Editing a nanobody against the FKBP-type domain of trigger factor

An arginine on a loop beside a cluster of aromatic side chains is the most distinctive residue of this site, drawing salt bridges from separate loops of the binder. The target is the FKBP-type PPIase domain of trigger factor from Anaplasma phagocytophilum, and the binder is a nanobody.

Target sequence: GDRVTISYRSAFKGKALRGGSAQGFTFVLGKGQLLEQFERQIVGMKKGESKEFKLEFPLDYMAKHFAGKEVDMHVTVERLSVKDEI

Starting nanobody: QVQLVESGGGLVRPGGSLRLSCAASGSDLEIDSMGWYRQAPGKQRELVARIGEDGSANYADSVKGRFTISRDNAKNAVYLQMNSLKPEDTAVYYCNARLISIHADEYWGQGTQVTVSS

Computed backbone of the complex, before any changes:
């Protein structure tokens, strides 16, 4: 999958969450590094594009701080690199 | 980003005690929970004990009453007091940390050997 670098922040009931932001986080689409619903929101975004959406965390999420919550997300794509097959 | 350093392993006779320590270091260190896992040769890695930010702890049945996990949030450290050690406790013990992060962040130490020899 493509390599993507994002920055994001989040809010729960209007308040910023601990661990709810990142700057310059790089991941590979399809490697399970993010929740599937989070990845789906990033698919198709272009460099420099920002998007707002709601993200629901499963009850069994690894970090209990987020488990079972619906958070408001603001995400910006900073860098987009396609998979190099050549 | 996050480094976990274990210490306190060693060789001990049955019935003895050891105290394992693990300290996490790194930037933006927001730890949700820390724990200890162990792996004996030829076996799957198994949870020994885990402690959350609020101090709530859970243990594998095989160690209840003998092991105590504790945590120092200010130092980002976790400890495992192991009493009444048995030969079946022989394993490499691994520290684990799960961060408070939307992108699932989990880190492992390199392990410390505990050997209980009859």
């Amino acid at each position: 999958g493509d390599r993507v670098t994002i920055s994001y922040r989040s809010a729960f009931k209007g308040k910023a969450l601990r661990g709810g932001s990142a700057q310059g986080f790089t991941f590979v689409l399809g490697k399970g590094q993010l929740l599937e619903q989070f990845e789906r929101q990033i698919v198709g975004m272009k460099k420099g594009e920002s998007k707002e959406f709601k993200l629901e965390f499963p009850l069994d999420y690894m970090a209990k701080h987020f488990a079972g919550k619906e958070v408001d997300m603001h995400v910006t794509v900073e860098r987009l690199s396609v998979k190099d097959e050549i | 980003q996050v480094q976990l350093v274990e210490s306190g392993g060693g060789l001990v006779r049955p019935g003895g005690s050891l105290r394992l320590s693990c300290a996490a270091s790194g930037s933006d260190l927001e730890i949700d929970s820390m724990g200890w896992y162990r792996q004996a040769p030829g076996k799957q890695r198994e949870l020994v004990a885990r402690i959350g930010e609020d101090g709530s702890a859970n243990y594998a049945d095989s160690v209840k009453g003998r092991f105590t996990i504790s945590r120092d949030n200010a130092k980002n450290a976790v400890y495992l007091q192991m009493n009444s050690l048995k030969p079946e406790d022989t394993a490499v013990y691994y520290c684990n940390a799960r961060l408070i992060s939307i992108h699932a962040d989990e880190y492992w130490g390199q392990g410390t050997q505990v050997t209980v020899s009859s």

All structures and outcomes here are computed, and none has been tested by experiment. Residues are numbered sequentially along each chain, without an antibody numbering scheme.

The arginine is target Arg18, which pairs with the nanobody's Glu30 in CDR1 and Glu53 in CDR2. CDR3 places Ile102 among target Tyr8, Gly20, Phe38, Phe57, Phe66 and Met73. Each candidate is made by editing the nanobody's parent sequence, meaning the best design so far, and is compared with that parent.

1. Ser101Leu changes a CDR3 serine that only grazes target Tyr8, Gly19, Tyr61, Ala63 and Phe66. The candidate underperforms in silico and is set aside. No reliable bound structure emerges, so its contacts are unknown. A plausible reading is that the serine occupies a narrow gap with too little room for leucine.

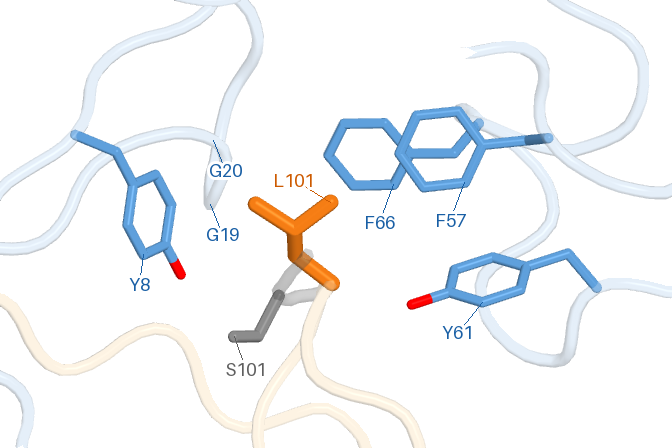
Ser101Leu is shown near target Tyr8, Gly19, Tyr61 and Phe66, with the old side chain in gray, the new one in orange and target residues in blue. Throughout, dashed lines are the polar contacts of just the one model drawn; only those that persist from model to model count as bonds in the text.

2. Asp32Phe and Ala104Leu are made together. In CDR1, Asp32 rests against target Ala63 and hydrogen-bonds to the Lys64 backbone, while in CDR3, Ala104 lightly brushes target Gln33, Tyr61 and Met62. The pair is predicted to impair binding. The complex cannot be modelled with confidence. Phenylalanine cannot reproduce the aspartate's hydrogen bond, but either edit could be responsible.

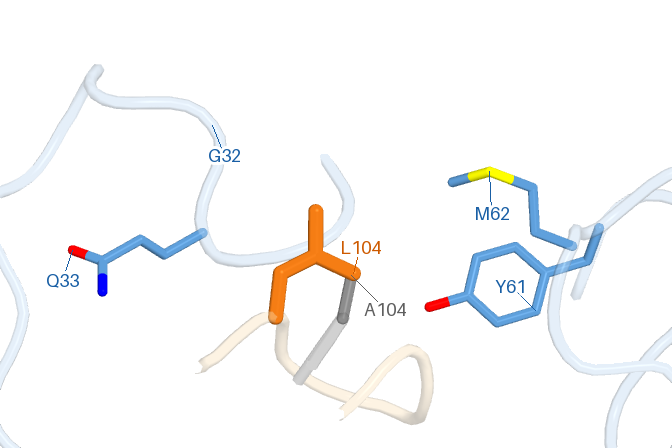
Ala104Leu is shown with target Gly32, Gln33, Tyr61 and Met62.

3. Ser101Val is combined with His103Tyr in CDR3. The serine sits loosely against the site, whereas His103 lies on target Phe25 and hydrogen-bonds to Tyr8 through both side chain and backbone. This candidate comes out behind in the prediction, with no dependable binding geometry. The larger ring may crowd Tyr8, or valine may miss the serine's hydroxyl; the two effects cannot be separated.

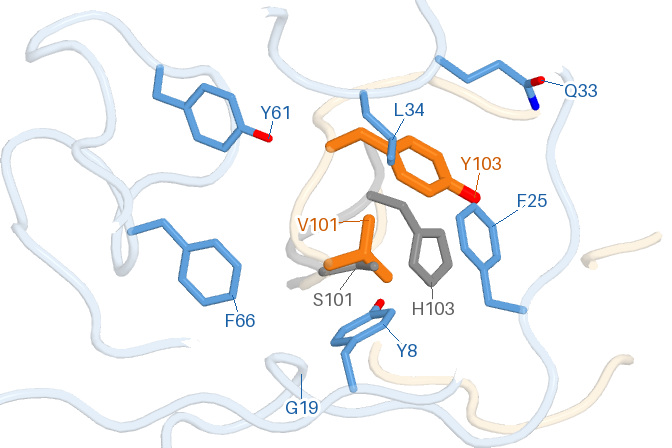
Ser101Val and His103Tyr are shown with target Tyr8, Gly19, Phe25 and Leu34.

4. His103Gln alone replaces the histidine that engages target Tyr8 and Phe25. The edit is predicted to be advantageous, and the candidate becomes the parent sequence. Gln103 keeps a hydrogen bond to Tyr8 and the contact with Phe25, and also reaches target Leu34. Its backbone bond to Tyr8 is gone, as is the backbone bond between nanobody Ile102 and target Gly19. A flexible amide probably fits this space more easily than a rigid ring while still offering a polar tip.

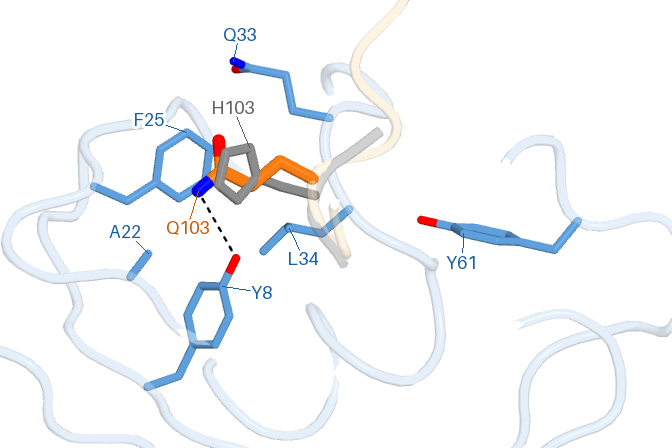
His103Gln is shown with target Tyr8, Phe25 and Leu34.

5. Asp32Ser shortens a residue that, in the new parent, lies against target Ala63 and Lys64 and hydrogen-bonds to the backbone of Lys64 and His65. Binding is predicted to be severely impaired. Serine retains only the Ala63 contact, although Ile102 regains its bond to target Gly19. Lys64 and His65 begin a short helix, where exposed backbone NH groups are natural partners for a carboxylate. The aspartate probably caps this helix in a way serine cannot.

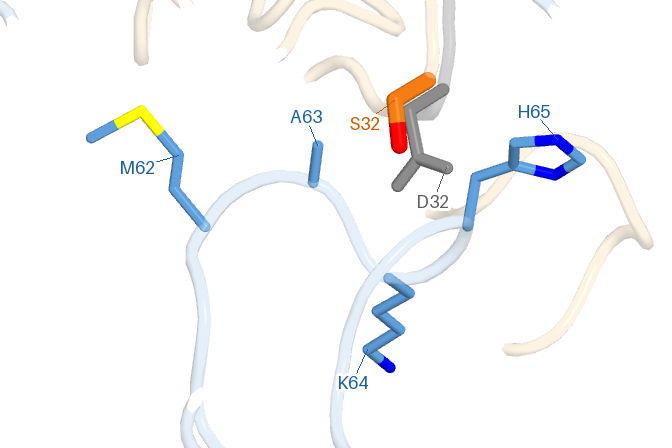
Asp32Ser is shown beside target Ala63, Lys64 and His65.

6. Asp32Leu puts a hydrocarbon of similar shape in place of the carboxylate bonded to the backbone of target Lys64 and His65. The candidate falls far behind in the prediction. No trustworthy complex is obtained. Shape alone appears insufficient, presumably because leucine has nothing to offer the backbone NH groups.

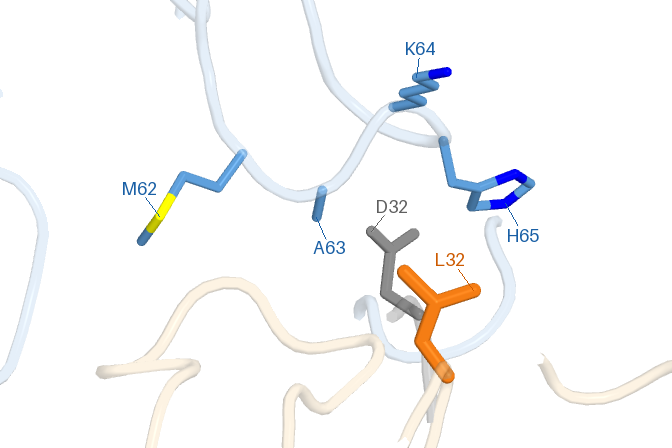
Asp32Leu is shown with target residues Met62 through His65.

7. Ser101Tyr introduces an aromatic ring where serine skims target Gly19, Tyr61, Ala63 and Phe66. The edit is predicted to be highly damaging, and the nanobody finds no convincing placement. As with leucine, bulk is the likely problem. Light contact does not necessarily mean spare room, and a large residue here could keep the neighboring Ile102 from seating.

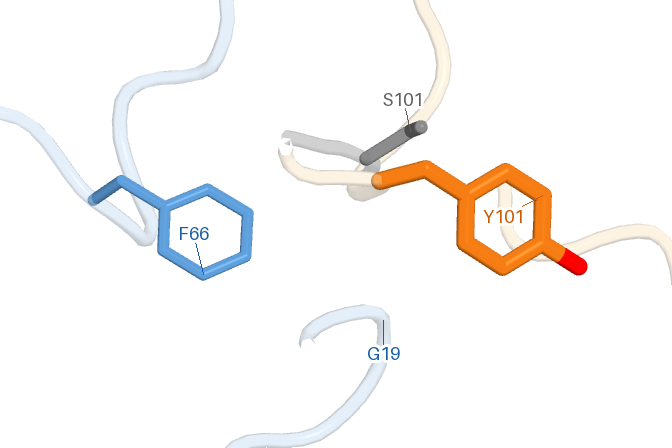
Ser101Tyr is shown near target Gly19 and Phe66.

8. Ser101Thr adds a methyl group to the same serine, and Asp105Lys reverses the charge of a CDR3 residue that scarcely meets target Met62. Together they outperform the parent in silico, and both are carried forward. Thr101 and Lys105 still make only glancing contacts, but the loop's backbone bonding shifts. Ile102 regains its bond to target Gly19, and Ala104 trades a bond to target Tyr61 for one to the Gln33 backbone. A better-seated loop may explain the gain, which cannot be assigned to either edit.

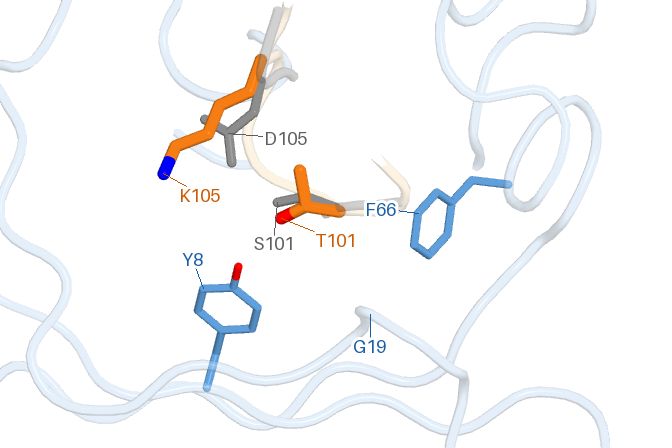
The candidate carrying Ser101Thr and Asp105Lys is shown near target Tyr8, Gly19 and Phe66.

9. Ala104Gln lengthens a residue whose hold on the target is its backbone bond to Gln33. The edit is predicted to improve binding and joins the parent sequence. Gln104 keeps that bond, adds hydrogen bonds to the backbone of target Gly32 and Leu34, and nestles against Gln33, Leu34, Leu35 and Tyr61. The bond from Ile102 to target Gly19 disappears again. Glutamine seems well matched to this loop, since its methylene groups can lie on nonpolar surface while its amide reaches exposed backbone.

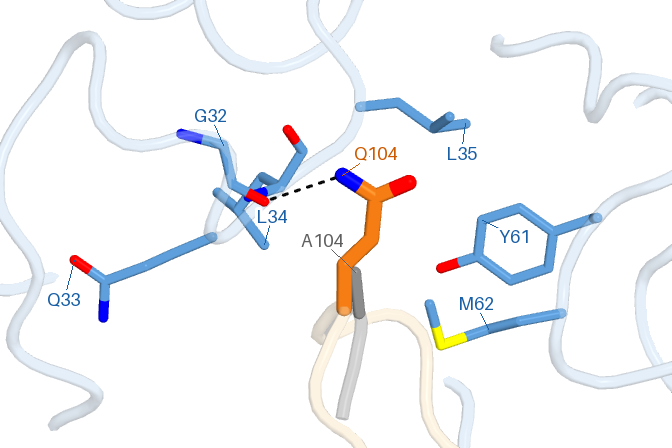
Ala104Gln is shown with target Gly32, Gln33, Leu34, Leu35 and Tyr61.

10. Ile100Met alters a CDR3 residue that leans on target Arg18, His65 and Phe66. The edit is predicted to be tolerated, with no clear gain, so isoleucine stays. Methionine keeps the Arg18 and His65 contacts but loses Phe66. The position seems to accept nonpolar side chains of differing shape.

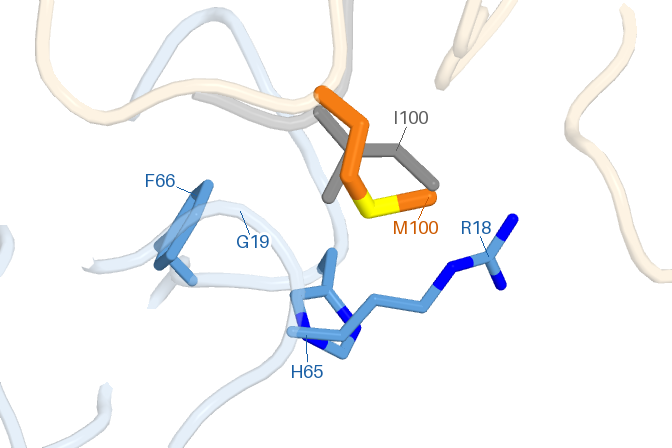
Ile100Met is shown with target Arg18, His65 and Phe66.

11. Ser56Asn changes a CDR2 residue in only faint contact with target Lys64. The candidate comes out level in the prediction and is not adopted. Asparagine makes no lasting contact with the target, which suggests that the serine contributes little.

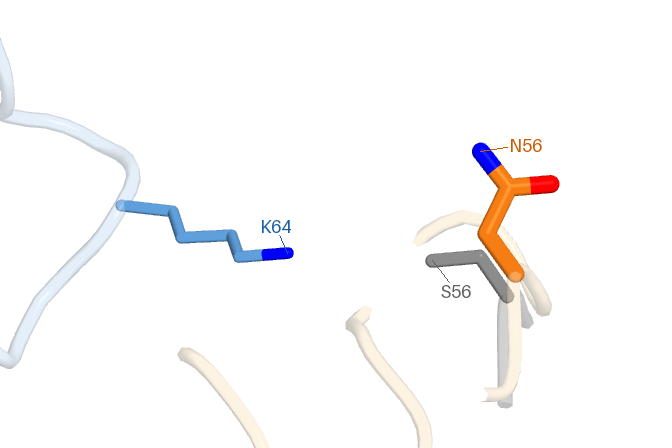
Ser56Asn is shown near target Lys64.

12. Ser56Trp places a much larger side chain at the same spot near target Lys64. Predicted binding is essentially unchanged, and the parent keeps serine. The tryptophan does lie against Lys64, but covering a flexible, probably exposed lysine may be worth little. An added contact need not be a useful one.

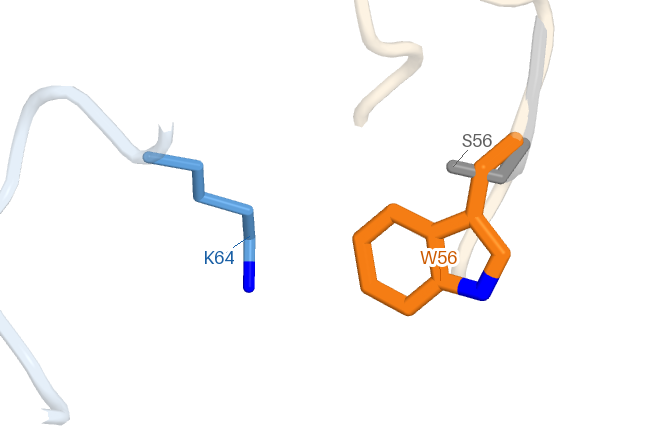
Ser56Trp is shown beside target Lys64.

13. Arg98Tyr and Glu106Asp change two CDR3 residues that both rest on target Met62. The combination underperforms in silico. Tyr98 still meets Met62, but the shorter Asp106 has no steady contact with the target. Elsewhere, nanobody Ser56 gains a hydrogen bond to target Lys64, and Ile102 bonds to Gly19. Poorer coverage of the methionine is one possible cause, though neither edit is tested alone.

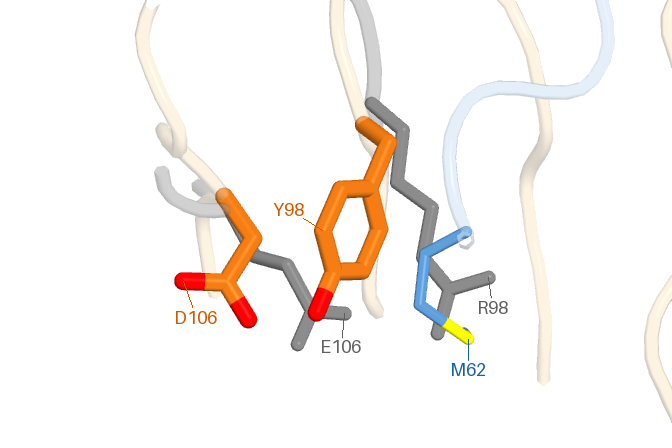
Arg98Tyr and Glu106Asp are shown with target Met62.

14. Glu30Asp shortens the CDR1 residue that forms a salt bridge with target Arg18. The prediction is neutral, and glutamate is retained. Aspartate forms the same salt bridge, probably because the long, flexible arginine can adjust to a partner of either length.

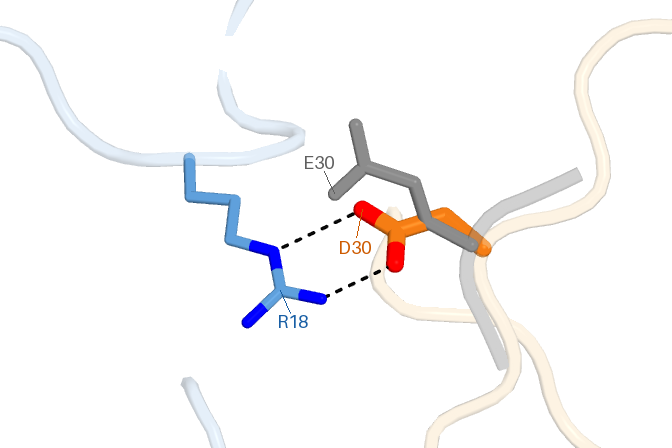
Glu30Asp is shown with target Arg18.

15. Gln104Ser trims the side chain that bonds to the backbone of target Gly32 and Leu34 and lies along Gln33, Leu35 and Tyr61. The candidate comes out behind in the prediction. Serine keeps only the backbone-to-backbone bond with Gln33, just as alanine did. Polarity apparently helps here only if the side chain is long enough to reach the target loop.

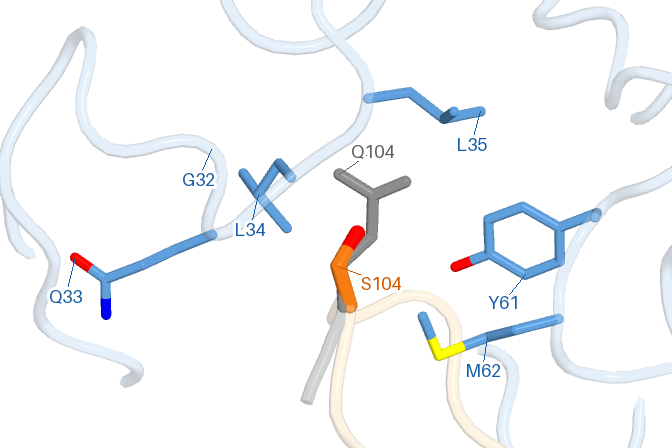
Gln104Ser is shown with target Gly32, Gln33, Leu34, Leu35 and Tyr61.

16. Gln103Ser shortens the neighboring glutamine, which hydrogen-bonds to target Tyr8 and lies on Phe25. The edit is predicted to be very damaging. Serine still touches Phe25 but loses the bond to Tyr8. Histidine and glutamine both make that bond, so a polar group with enough reach is probably what this position needs.

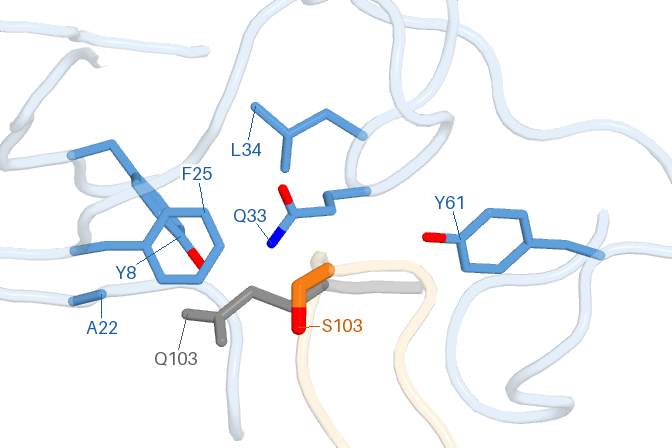
Gln103Ser is shown with target Tyr8, Ala22 and Phe25.

17. Asp32Ile substitutes a branched, nonpolar residue for the aspartate held against target Ala63, Lys64 and His65. The candidate underperforms by a wide margin in silico and yields no credible bound structure. The result echoes that for leucine and supports the inference that the helix backbone needs a hydrogen-bond acceptor.

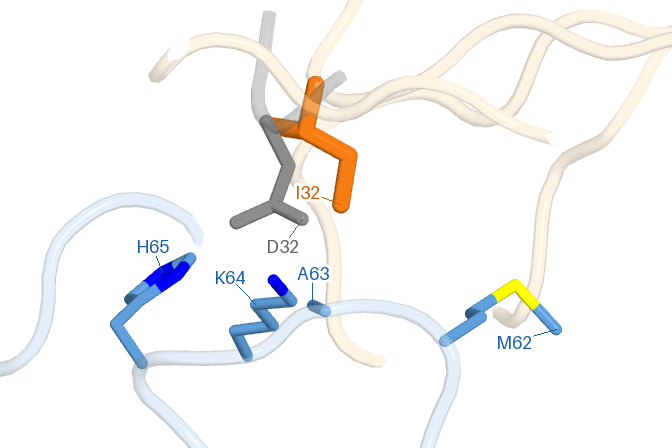
Asp32Ile is shown with target residues Met62 through His65.

18. Thr101Ser restores the original residue where threonine lightly touches target Tyr8, Gly19, Tyr61, Ala63 and Phe66. The candidate performs on a par with the parent in silico, and threonine stays. Ser101 makes a backbone hydrogen bond to target Tyr61, Ile102 bonds to Gly19, and nanobody Gln104 picks up target Met62. Either small hydroxyl residue therefore seems to serve. This hints that Asp105Lys mattered in candidate 8, but the arrival of Gln104 since then leaves the question open.

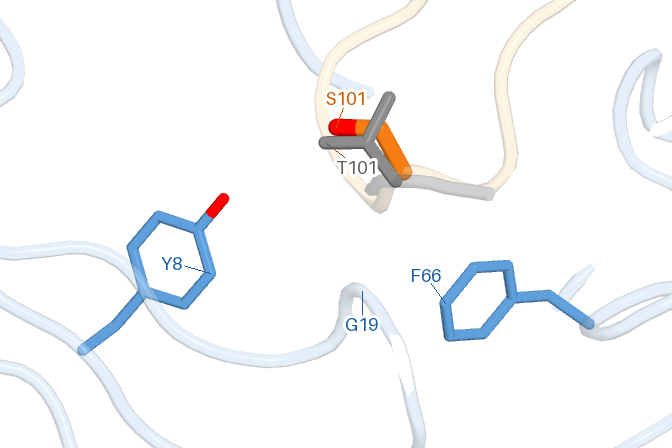
Thr101Ser is shown near target Tyr8, Gly19 and Phe66.

19. Asp32Glu keeps the charge but adds a methylene group to the residue bonded to the backbone of target Lys64 and His65. The edit is predicted to impair binding, and aspartate remains. Glutamate touches Lys64 but loses the backbone hydrogen bonds and the Ala63 contact, while Ile102 regains its bond to target Gly19. The longer side chain probably carries the carboxylate past the position where it can cap the helix.

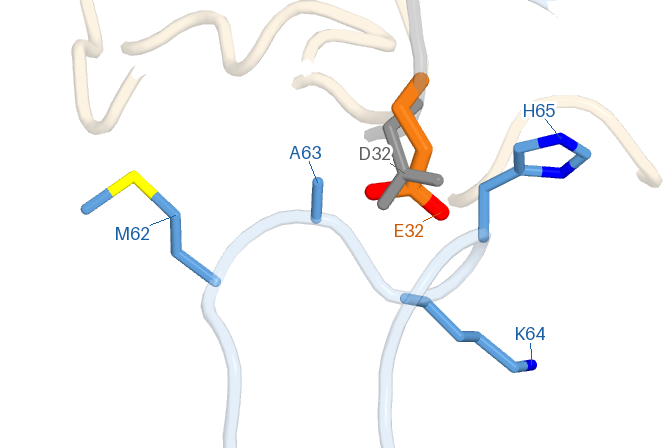
Asp32Glu is shown with target Ala63, Lys64 and His65.

The best design overall is candidate 9, which carries Ser101Thr, His103Gln, Ala104Gln and Asp105Lys, all in CDR3. It comes out far ahead of the starting nanobody in the prediction, although confidence in its modelled interface is only moderate.

Final nanobody: QVQLVESGGGLVRPGGSLRLSCAASGSDLEIDSMGWYRQAPGKQRELVARIGEDGSANYADSVKGRFTISRDNAKNAVYLQMNSLKPEDTAVYYCNARLITIQQKEYWGQGTQVTVSS

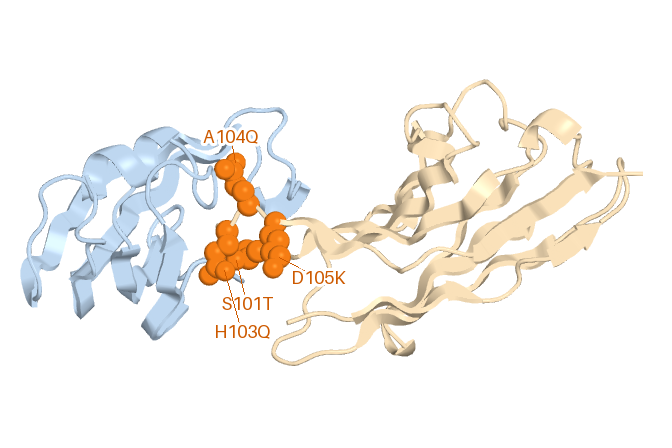
The whole final complex is shown with the target in pale blue, the nanobody in pale orange and the side chains that differ from the start as orange spheres.

Against this target, the predictions favor a nonpolar anchor surrounded by accurately placed polar groups. The binder's Ile102 appears to be that anchor among the target's aromatic residues, although it is never varied. Binder Asp32 suits the backbone of target Lys64 and His65, apparently through both its chemistry and its length. Glutamine is favored at binder position 103, where it reaches target Tyr8, and at 104, where it engages the target loop from Gly32 to Leu35. Position 101 is best kept as serine or threonine.

Other binder positions allow more freedom in the models. Either acidic residue at 30 pairs with target Arg18 alongside Glu53, isoleucine or methionine serves at 100, and position 56 is indifferent to the substitutions tried. Lys105 is retained without separate evidence of its value, and Arg98 and Glu106 are best left on target Met62, given the result of changing both.

The predictions argue against bulk at binder position 101, short side chains at 103 or 104, and every tested replacement for Asp32. They also give no reason to pursue the backbone bond between Ile102 and target Gly19, which appears in candidates that gain and lose ground alike.